Side-chain substitutions in a nanobody against holo-[acyl-carrier-protein] synthase

The target was holo-[acyl-carrier-protein] synthase from Streptococcus agalactiae serotype V: MIVGHGIDLQEIEAITKAYERNQRFAERVLTEQELLLFKGISNPKRQMSFLTGRWAAKEAYSKALGTGIGKVNFHDIEILSDDKGAPLITKEPFNGKSFVSISHSGNYAQASVILEEEK

The starting nanobody was: QWQLVESGGGLVQAGGSLRLSCTASGFTVSDVHMGWYRQTAGNEREWVAFIFVDGSTDYADSVKGRFTISRDNAKNTVYLQMNSLKPEDTAVYYCAAADEETMRISWGQGTPVTVSS

A model of the two together, with the target as the first chain:
């Protein structure tokens, strides 16, 4: 049974400016494994798209829980890639099934999260 | 296929030194952002050190000044020199490589390090 759904739309330029002011911004958003991937992206536009996508996904996750990000830290949520290259939630506070999709278009990233109880 | 094999772990007294090795196959270590992580029982893997494609390095605060990451391109190997070891450094140490094309991390199987007081 679906118990939560969240969506977030985030401007890449806004995240880019936050990162440029303080590069520790990425450390506050990304888990240690996500940070390895982030730092390994050679193209700066792709790097900012990655960061923005992860921000949007974690915001969407918090909305799906119904708590907002203040009660769930970004480090409590980790999104890596599955065997097909699609985003996969690998760490989370929810005890059930979770699904994430991330899309980019122009200067925006959008994410959708669905939470499902296994009952 | 990318493969990483760690070696050099073992038992050492506090204040001692070890050098860990990570030999890669399927890719060239100088072309890839690589790192060392460690994990204690019941905890998540934590970052220890990175070496970037350009050869620059970065370290977790807990190991700065004691650990050095380096690479030997001829042997396709990345090293972690661990000096002034403390009991808190006891963990399984993992080598990691980030593939920016697939956005996946390749891990070794880990090499255990035990630092006794």
């Amino acid at each position: 049974m679906i118990v939560g759904h969240g969506i977030d739309l985030q401007e890449i330029e806004a995240i880019t400016k936050a990162y440029e002011r303080n590069q520790r911004f990425a450390e506050r958003v990304l888990t240690e494994q996500e940070l390895l991937l982030f730092k390994g992206i050679s193209n700066p536009k792709r790097q900012m798209s990655f960061l923005t996508g992860r921000w949007a996904a974690k915001e969407a996750y918090s909305k799906a829980l119904g708590t907002g990000i203040g009660k769930v830290n970004f480090h409590d949520i980790e999104i890596l890639s599955d065997d097909k290259g699609a985003p996969l939630i690998t760490k989370e506070p929810f005890n059930g099934k979770s699904f994430v999709s991330i899309s980019h278009s122009g200067n925006y990233a959008q994410a959708s999260v669905i939470l499902e109880e296994e009952k | 296929q990318w493969q990483l094999v760690e070696s050099g772990g073992g038992l050492v007294q506090a204040g001692g030194s070890l050098r860990l090795s990570c030999t890669a196959s399927g890719f060239t270590v100088s072309d890839v952002h690589m790192g060392w992580y460690r994990q204690t029982a019941g905890n998540e893997r934590e970052w220890v050190a990175f070496i970037f494609v350009d050869g620059s390095t970065d370290y977790a605060d807990s190991v700065k000044g004691r650990f050095t990451i380096s690479r030997d391109n001829a042997k396709n190997t990345v090293y972690l020199q661990m000096n002034s070891l403390k009991p808190e450094d006891t963990a399984v140490y993992y080598c990691a490589a980030a593939d920016e094309e697939t956005m996946r991390i390749s891990w070794g199987q880990g090499t255990p390090v035990t630092v006794s007081s």

The site was largely helical, with the target's hydrophobic Leu36, Leu37 and Ile41 lying among charged residues such as Glu32, Lys39 and Arg46. The nanobody met it with all three CDR loops and part of its framework. Residues are numbered sequentially along each chain, not by an antibody scheme. All structures and outcomes here were computed, with no affinity measurements behind them. Each design was built from and compared with the reference, meaning the best design up to that point.

The first design carried Arg104Gln in CDR3, where arginine lay against the target's Asp83 and formed a salt bridge with it. Predicted affinity was higher, and this design became the reference. Glutamine instead hydrogen-bonded to the backbone of target Asp82, suggesting that a shorter, neutral polar group suited this spot better than the charged one.

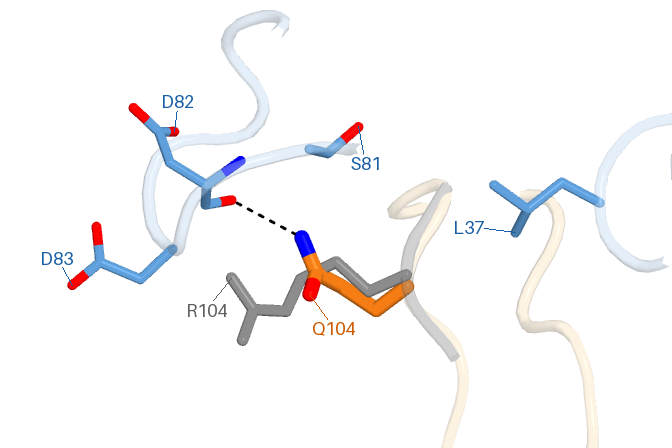
Arg104Gln, with the old side chain gray, the new one orange, and target Leu37, Ser81, Asp82 and Asp83 blue. Only one of the repeated predictions is pictured each time, with dashes for its possible hydrogen bonds; the description keeps to bonds found in a majority of the models.

Met103Trp changed a CDR3 residue that rested on the target's Leu37, Ile41 and Phe50. The substitution was computed to be unfavorable. Tryptophan kept those partners and its backbone hydrogen-bonded to target Ser81, but contacts shifted elsewhere, and nanobody Ala98 lost target Leu37. The bulky ring may have disturbed the surrounding fit.

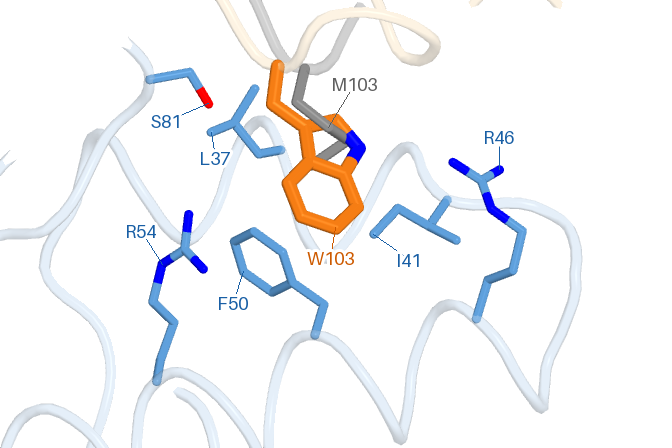
Met103Trp beside target Leu37, Ile41, Phe50 and Ser81.

Glu100Asn altered a CDR3 glutamate that touched target Ile41, hydrogen-bonded to the side chain and backbone of Ser42, and held Arg46 through a salt bridge and a hydrogen bond from its own backbone. The design came out far behind in the prediction. It could not be placed reliably on the target, but the shorter, uncharged asparagine presumably could not sustain that network.

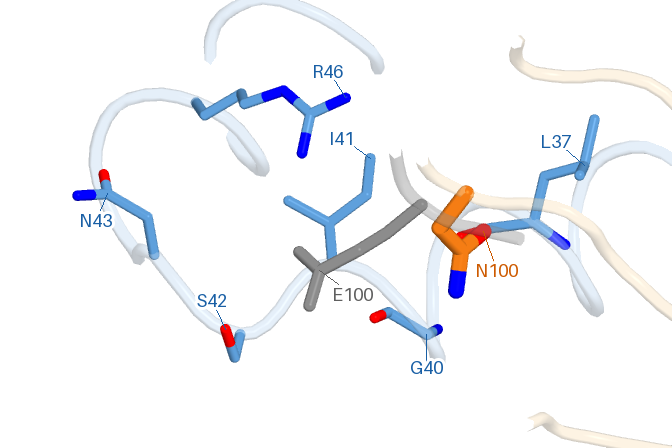
Glu100Asn near target Ile41, Ser42 and Arg46.

In CDR2, Asp58Glu lengthened an acid that paired with target Lys39 while lying close to the similarly charged target Glu27. The predicted effect was positive, and the substitution joined Gln104 in the reference. Glutamate kept the salt bridge without the close approach to Glu27, and nanobody Asp61 gained a bridge to target Arg24. The extra reach probably allowed a better arrangement of charges.

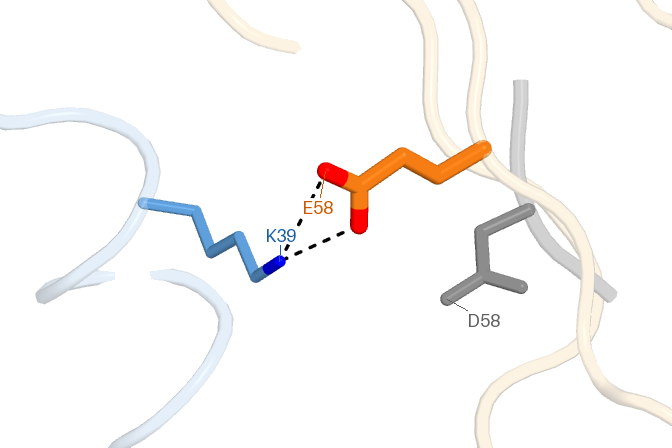
Asp58Glu with target Lys39.

Met103Phe put a different side chain where methionine met the target's Leu37, Ile41 and Phe50. Predicted affinity was much lower. Phenylalanine touched the same residues, while nanobody His33 lost contact with target Lys39. These contacts hardly explain so large a drop, though a rigid ring may fit the patch less well than a flexible chain.

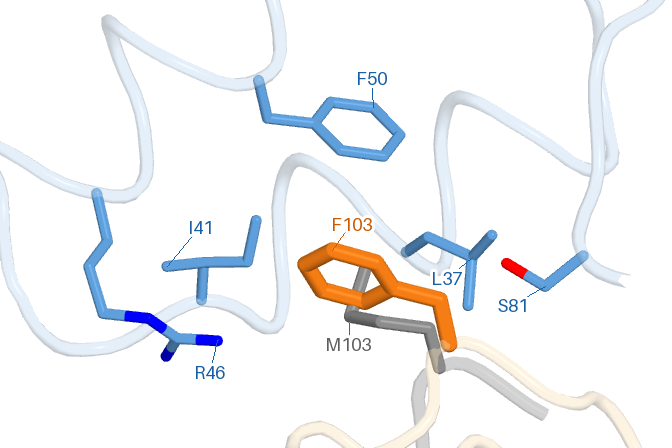
Met103Phe among target Leu37, Ile41 and Phe50.

The next design, His33Asp, replaced a CDR1 histidine lying against target Leu36, Lys39 and Gly40. It was computed to be strongly unfavorable, and no dependable model of the complex emerged. Despite the nearby lysine, a carboxylate may have been costly to strip of water against this mostly nonpolar surface.

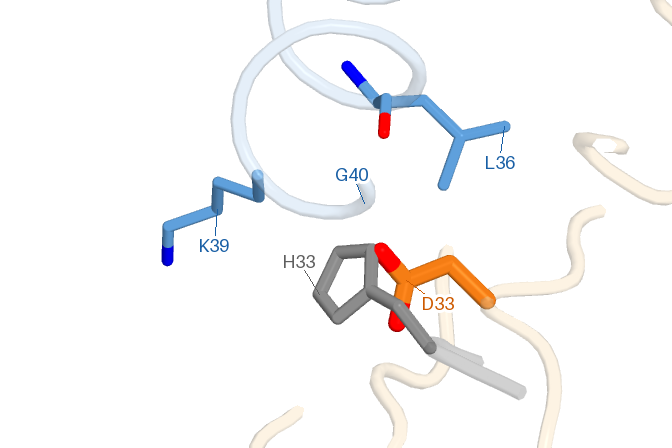
His33Asp next to target Leu36, Lys39 and Gly40.

Ile105Val trimmed a carbon from a CDR3 side chain in contact with target Gln33, Leu36 and Leu37. The predicted effect was strongly negative. The binding geometry became uncertain, so the cause can only be inferred: covering the leucine pair may take the full length of isoleucine.

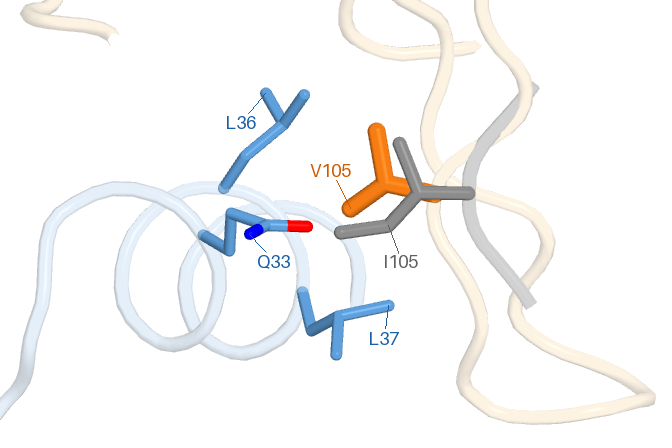
Ile105Val with target Gln33, Leu36 and Leu37.

Phe50Val changed the nanobody's own Phe50, in CDR2, whose ring lay on target Leu36 and Lys39. This design fell far behind in the prediction and yielded no trustworthy placement. Valine was probably too short to fill the space the ring had occupied.

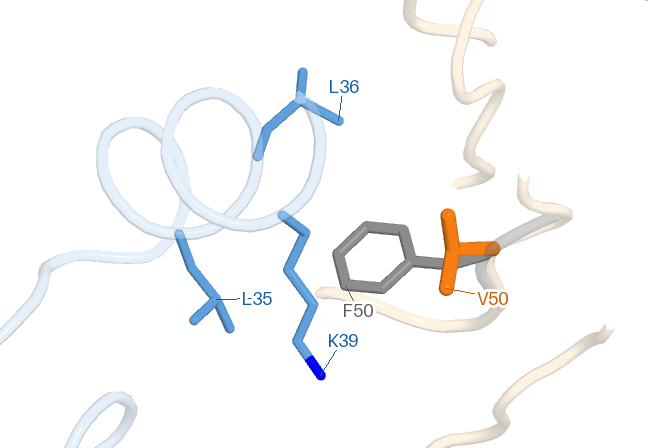
Phe50Val, laid onto the earlier design's pose, with target Leu35, Leu36 and Lys39.

His33Val exchanged the histidine over target Leu36, Lys39 and Gly40 for a small, branched side chain. Predicted affinity was much higher, and the reference now carried Val33, Glu58 and Gln104. Valine kept Lys39 and Gly40 but gave up Leu36, while framework Trp47 gained contact with target Leu35. A compact, uncharged residue may have let the neighboring surfaces settle together more closely.

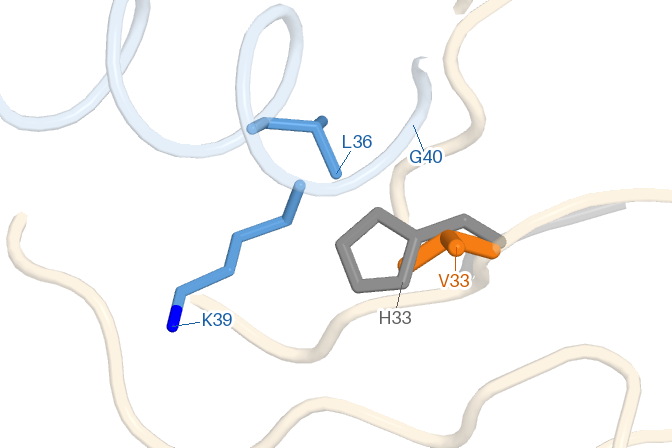
His33Val next to target Leu36, Lys39 and Gly40.

Met103Trp was then made in this reference, where methionine touched target Leu37, Ile41 and Phe50 and its backbone bonded to Ser81. The substitution was computed to be highly unfavorable. Tryptophan lost Leu37 and retained the rest, again suggesting that an aromatic ring had the wrong shape for this patch.

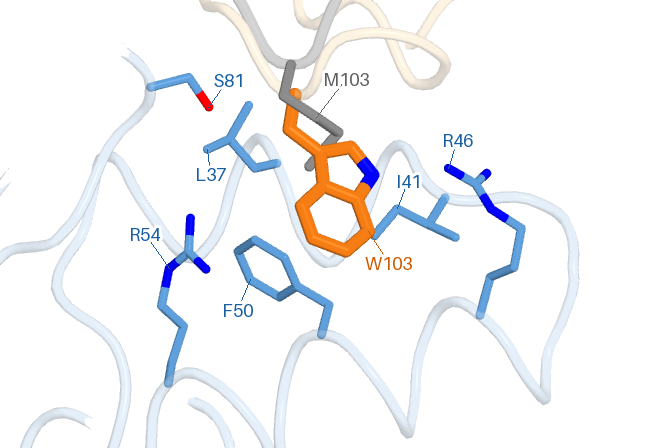
Met103Trp with target Leu37, Ile41, Phe50 and Ser81.

Glu100Tyr put an aromatic residue in place of the glutamate that engaged target Ile41, Ser42 and Arg46. The predicted effect was large and negative. Tyrosine lay against target Leu37 and Gly40 and hydrogen-bonded to the backbone of Leu36. The backbone bond to Arg46 survived, but the new contacts apparently could not replace the salt bridge and the bonds to Ser42.

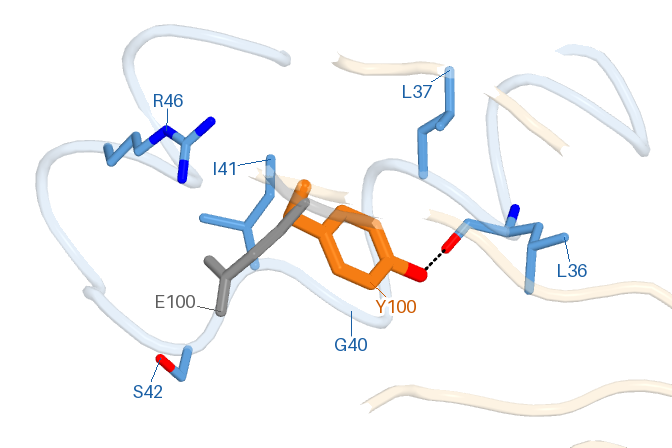
Glu100Tyr among target Leu36, Leu37, Gly40, Ser42 and Arg46.

Gln104Trp replaced the glutamine that bonded to the backbone of target Asp82. Predicted affinity dropped sharply, and the modelled complex was too uncertain to read contacts from. The large indole may have been hard to accommodate, in addition to forfeiting the amide's hydrogen bond.

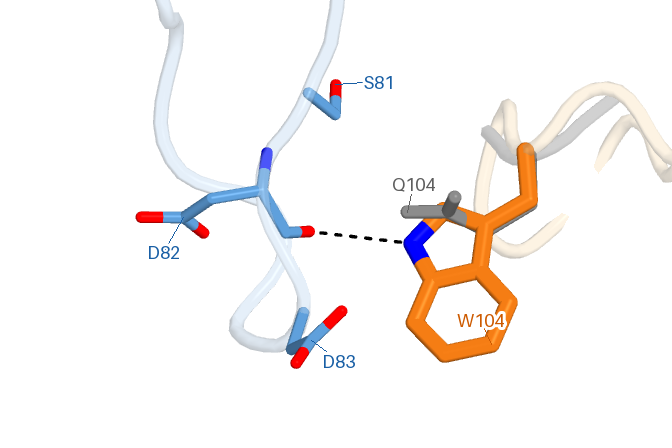
Gln104Trp beside target Ser81, Asp82 and Asp83.

Gln104Tyr exchanged the same glutamine, with its bond to target Asp82, for a phenol ring. It came out behind in the prediction. Tyrosine leaned on target Asp83 and lacked the hydrogen bond. As with the original arginine, touching Asp83 seemed to be worth less than bonding to the adjacent backbone.

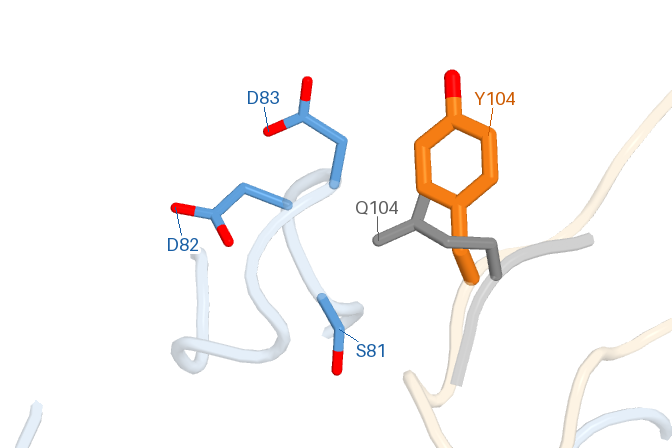
Gln104Tyr beside target Ser81, Asp82 and Asp83.

With Glu100Ser, a small hydroxyl side chain replaced the acid that met target Ile41, Ser42 and Arg46. Predicted affinity was lower. Serine preserved the Ile41 contact and the backbone bond to Arg46, but lost the salt bridge and the Ser42 bonds. Its small size may have left the loop undisturbed, making the penalty milder than for asparagine or tyrosine.

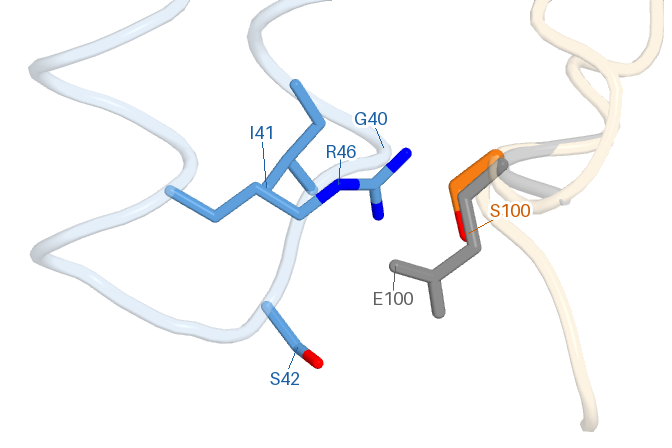
Glu100Ser near target Ile41, Ser42 and Arg46.

Val33Thr swapped a methyl for a hydroxyl on the residue touching target Lys39 and Gly40. Predicted affinity was essentially unchanged, and the reference kept valine. Threonine held both contacts and added a hydrogen bond to the Lys39 backbone. The shared branched shape probably mattered most, with the new bond perhaps only repaying the hydroxyl's loss of water.

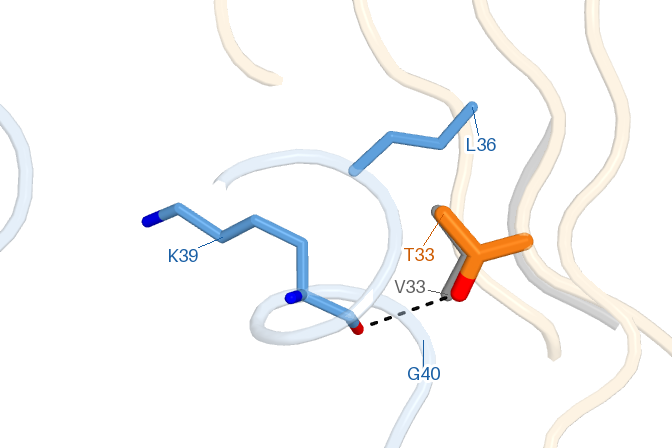
Val33Thr with target Leu36, Lys39 and Gly40.

Glu100Arg reversed the charge of the residue that contacted target Ile41 and Ser42 and paired with Arg46. The design finished far behind in the prediction. At this position only the backbone bond to Arg46 remained. Losing the carboxylate's network, and bringing a positive charge toward the target's arginine, likely accounted for the result.

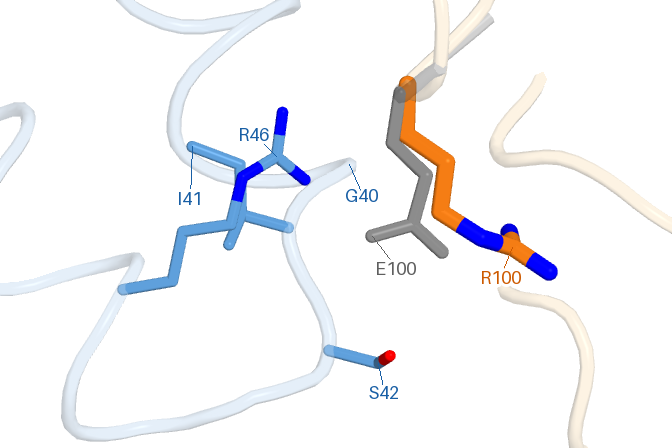
Glu100Arg near target Ile41, Ser42 and Arg46.

Ala98Leu enlarged a CDR3 residue whose methyl group sat against target Leu36 and Leu37. It was computed to be very unfavorable, and no reliable bound arrangement was found. Alanine may already have filled the available space, leaving leucine to push the surfaces apart.

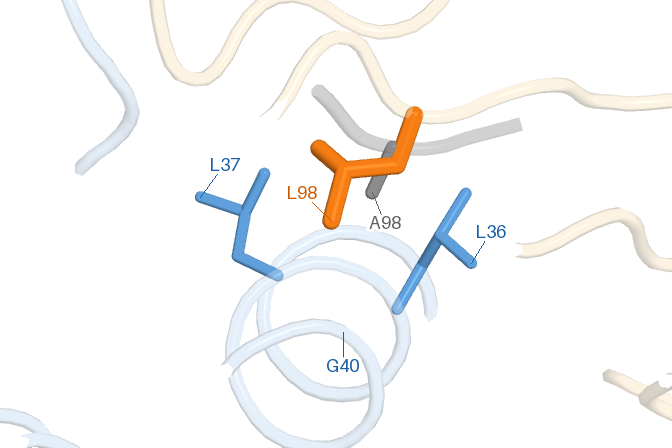
Ala98Leu with target Leu36, Leu37 and Gly40.

Phe52Thr removed a CDR2 ring that rested on target Lys39. The predicted effect was about neutral, so the reference stayed as it was. Threonine made no consistent contact with the target, and other contacts shifted: target Leu36 was touched by nanobody Val33 in place of Tyr37, and nanobody Asp61 lost its bridge to target Arg24. The ring appeared to be dispensable.

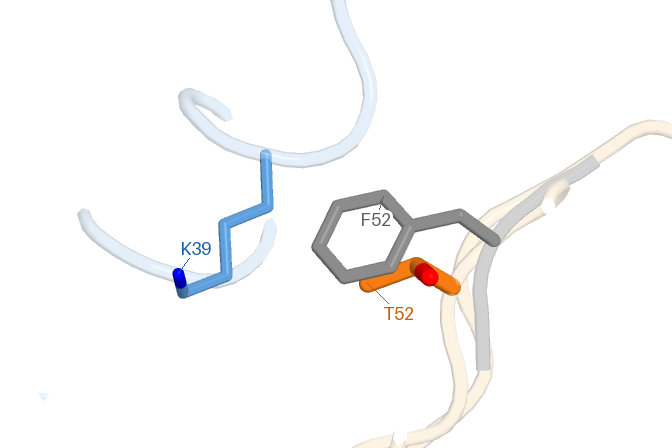
Phe52Thr with target Lys39.

The best design overall was Arg104Gln/Asp58Glu/His33Val, with a confidently modelled interface and a predicted affinity far higher than that of the starting nanobody: QWQLVESGGGLVQAGGSLRLSCTASGFTVSDVVMGWYRQTAGNEREWVAFIFVDGSTEYADSVKGRFTISRDNAKNTVYLQMNSLKPEDTAVYYCAAADEETMQISWGQGTPVTVSS

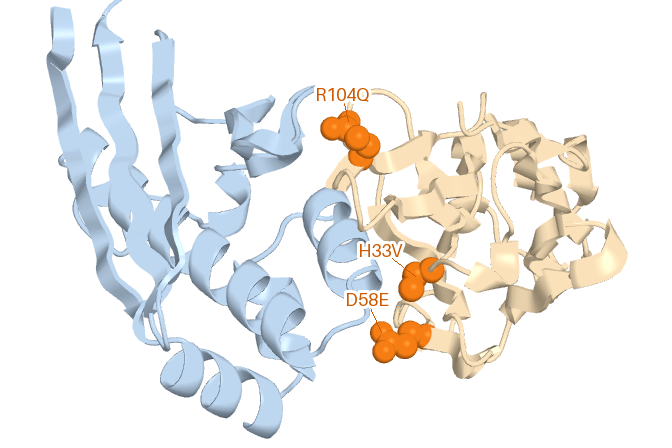
The final complex, with the target pale blue, the nanobody pale orange, and the side chains of Val33, Glu58 and Gln104 as orange spheres.

Taken together, the predictions favored a closely fitted hydrophobic cover for the target's Leu36, Leu37 and Ile41. On the nanobody this meant an aromatic Phe50, a small Ala98, a flexible Met103 and a full-length Ile105. Around that core, they favored glutamate at 100 to engage target Ser42 and Arg46, glutamate at 58 to pair with target Lys39, and glutamine at 104 to reach the backbone of target Asp82. Position 33 did best with a small, branched, uncharged residue, either valine or threonine, while position 52 tolerated losing its ring. Framework Tyr37, Glu44, Trp47, Asp61 and Trp107 also contacted the target but were never varied.

The predictions argued against aromatic rings at nanobody positions 103 and 104, added bulk at 98, smaller side chains at 50 and 105, an acid at 33, and every tested replacement of Glu100.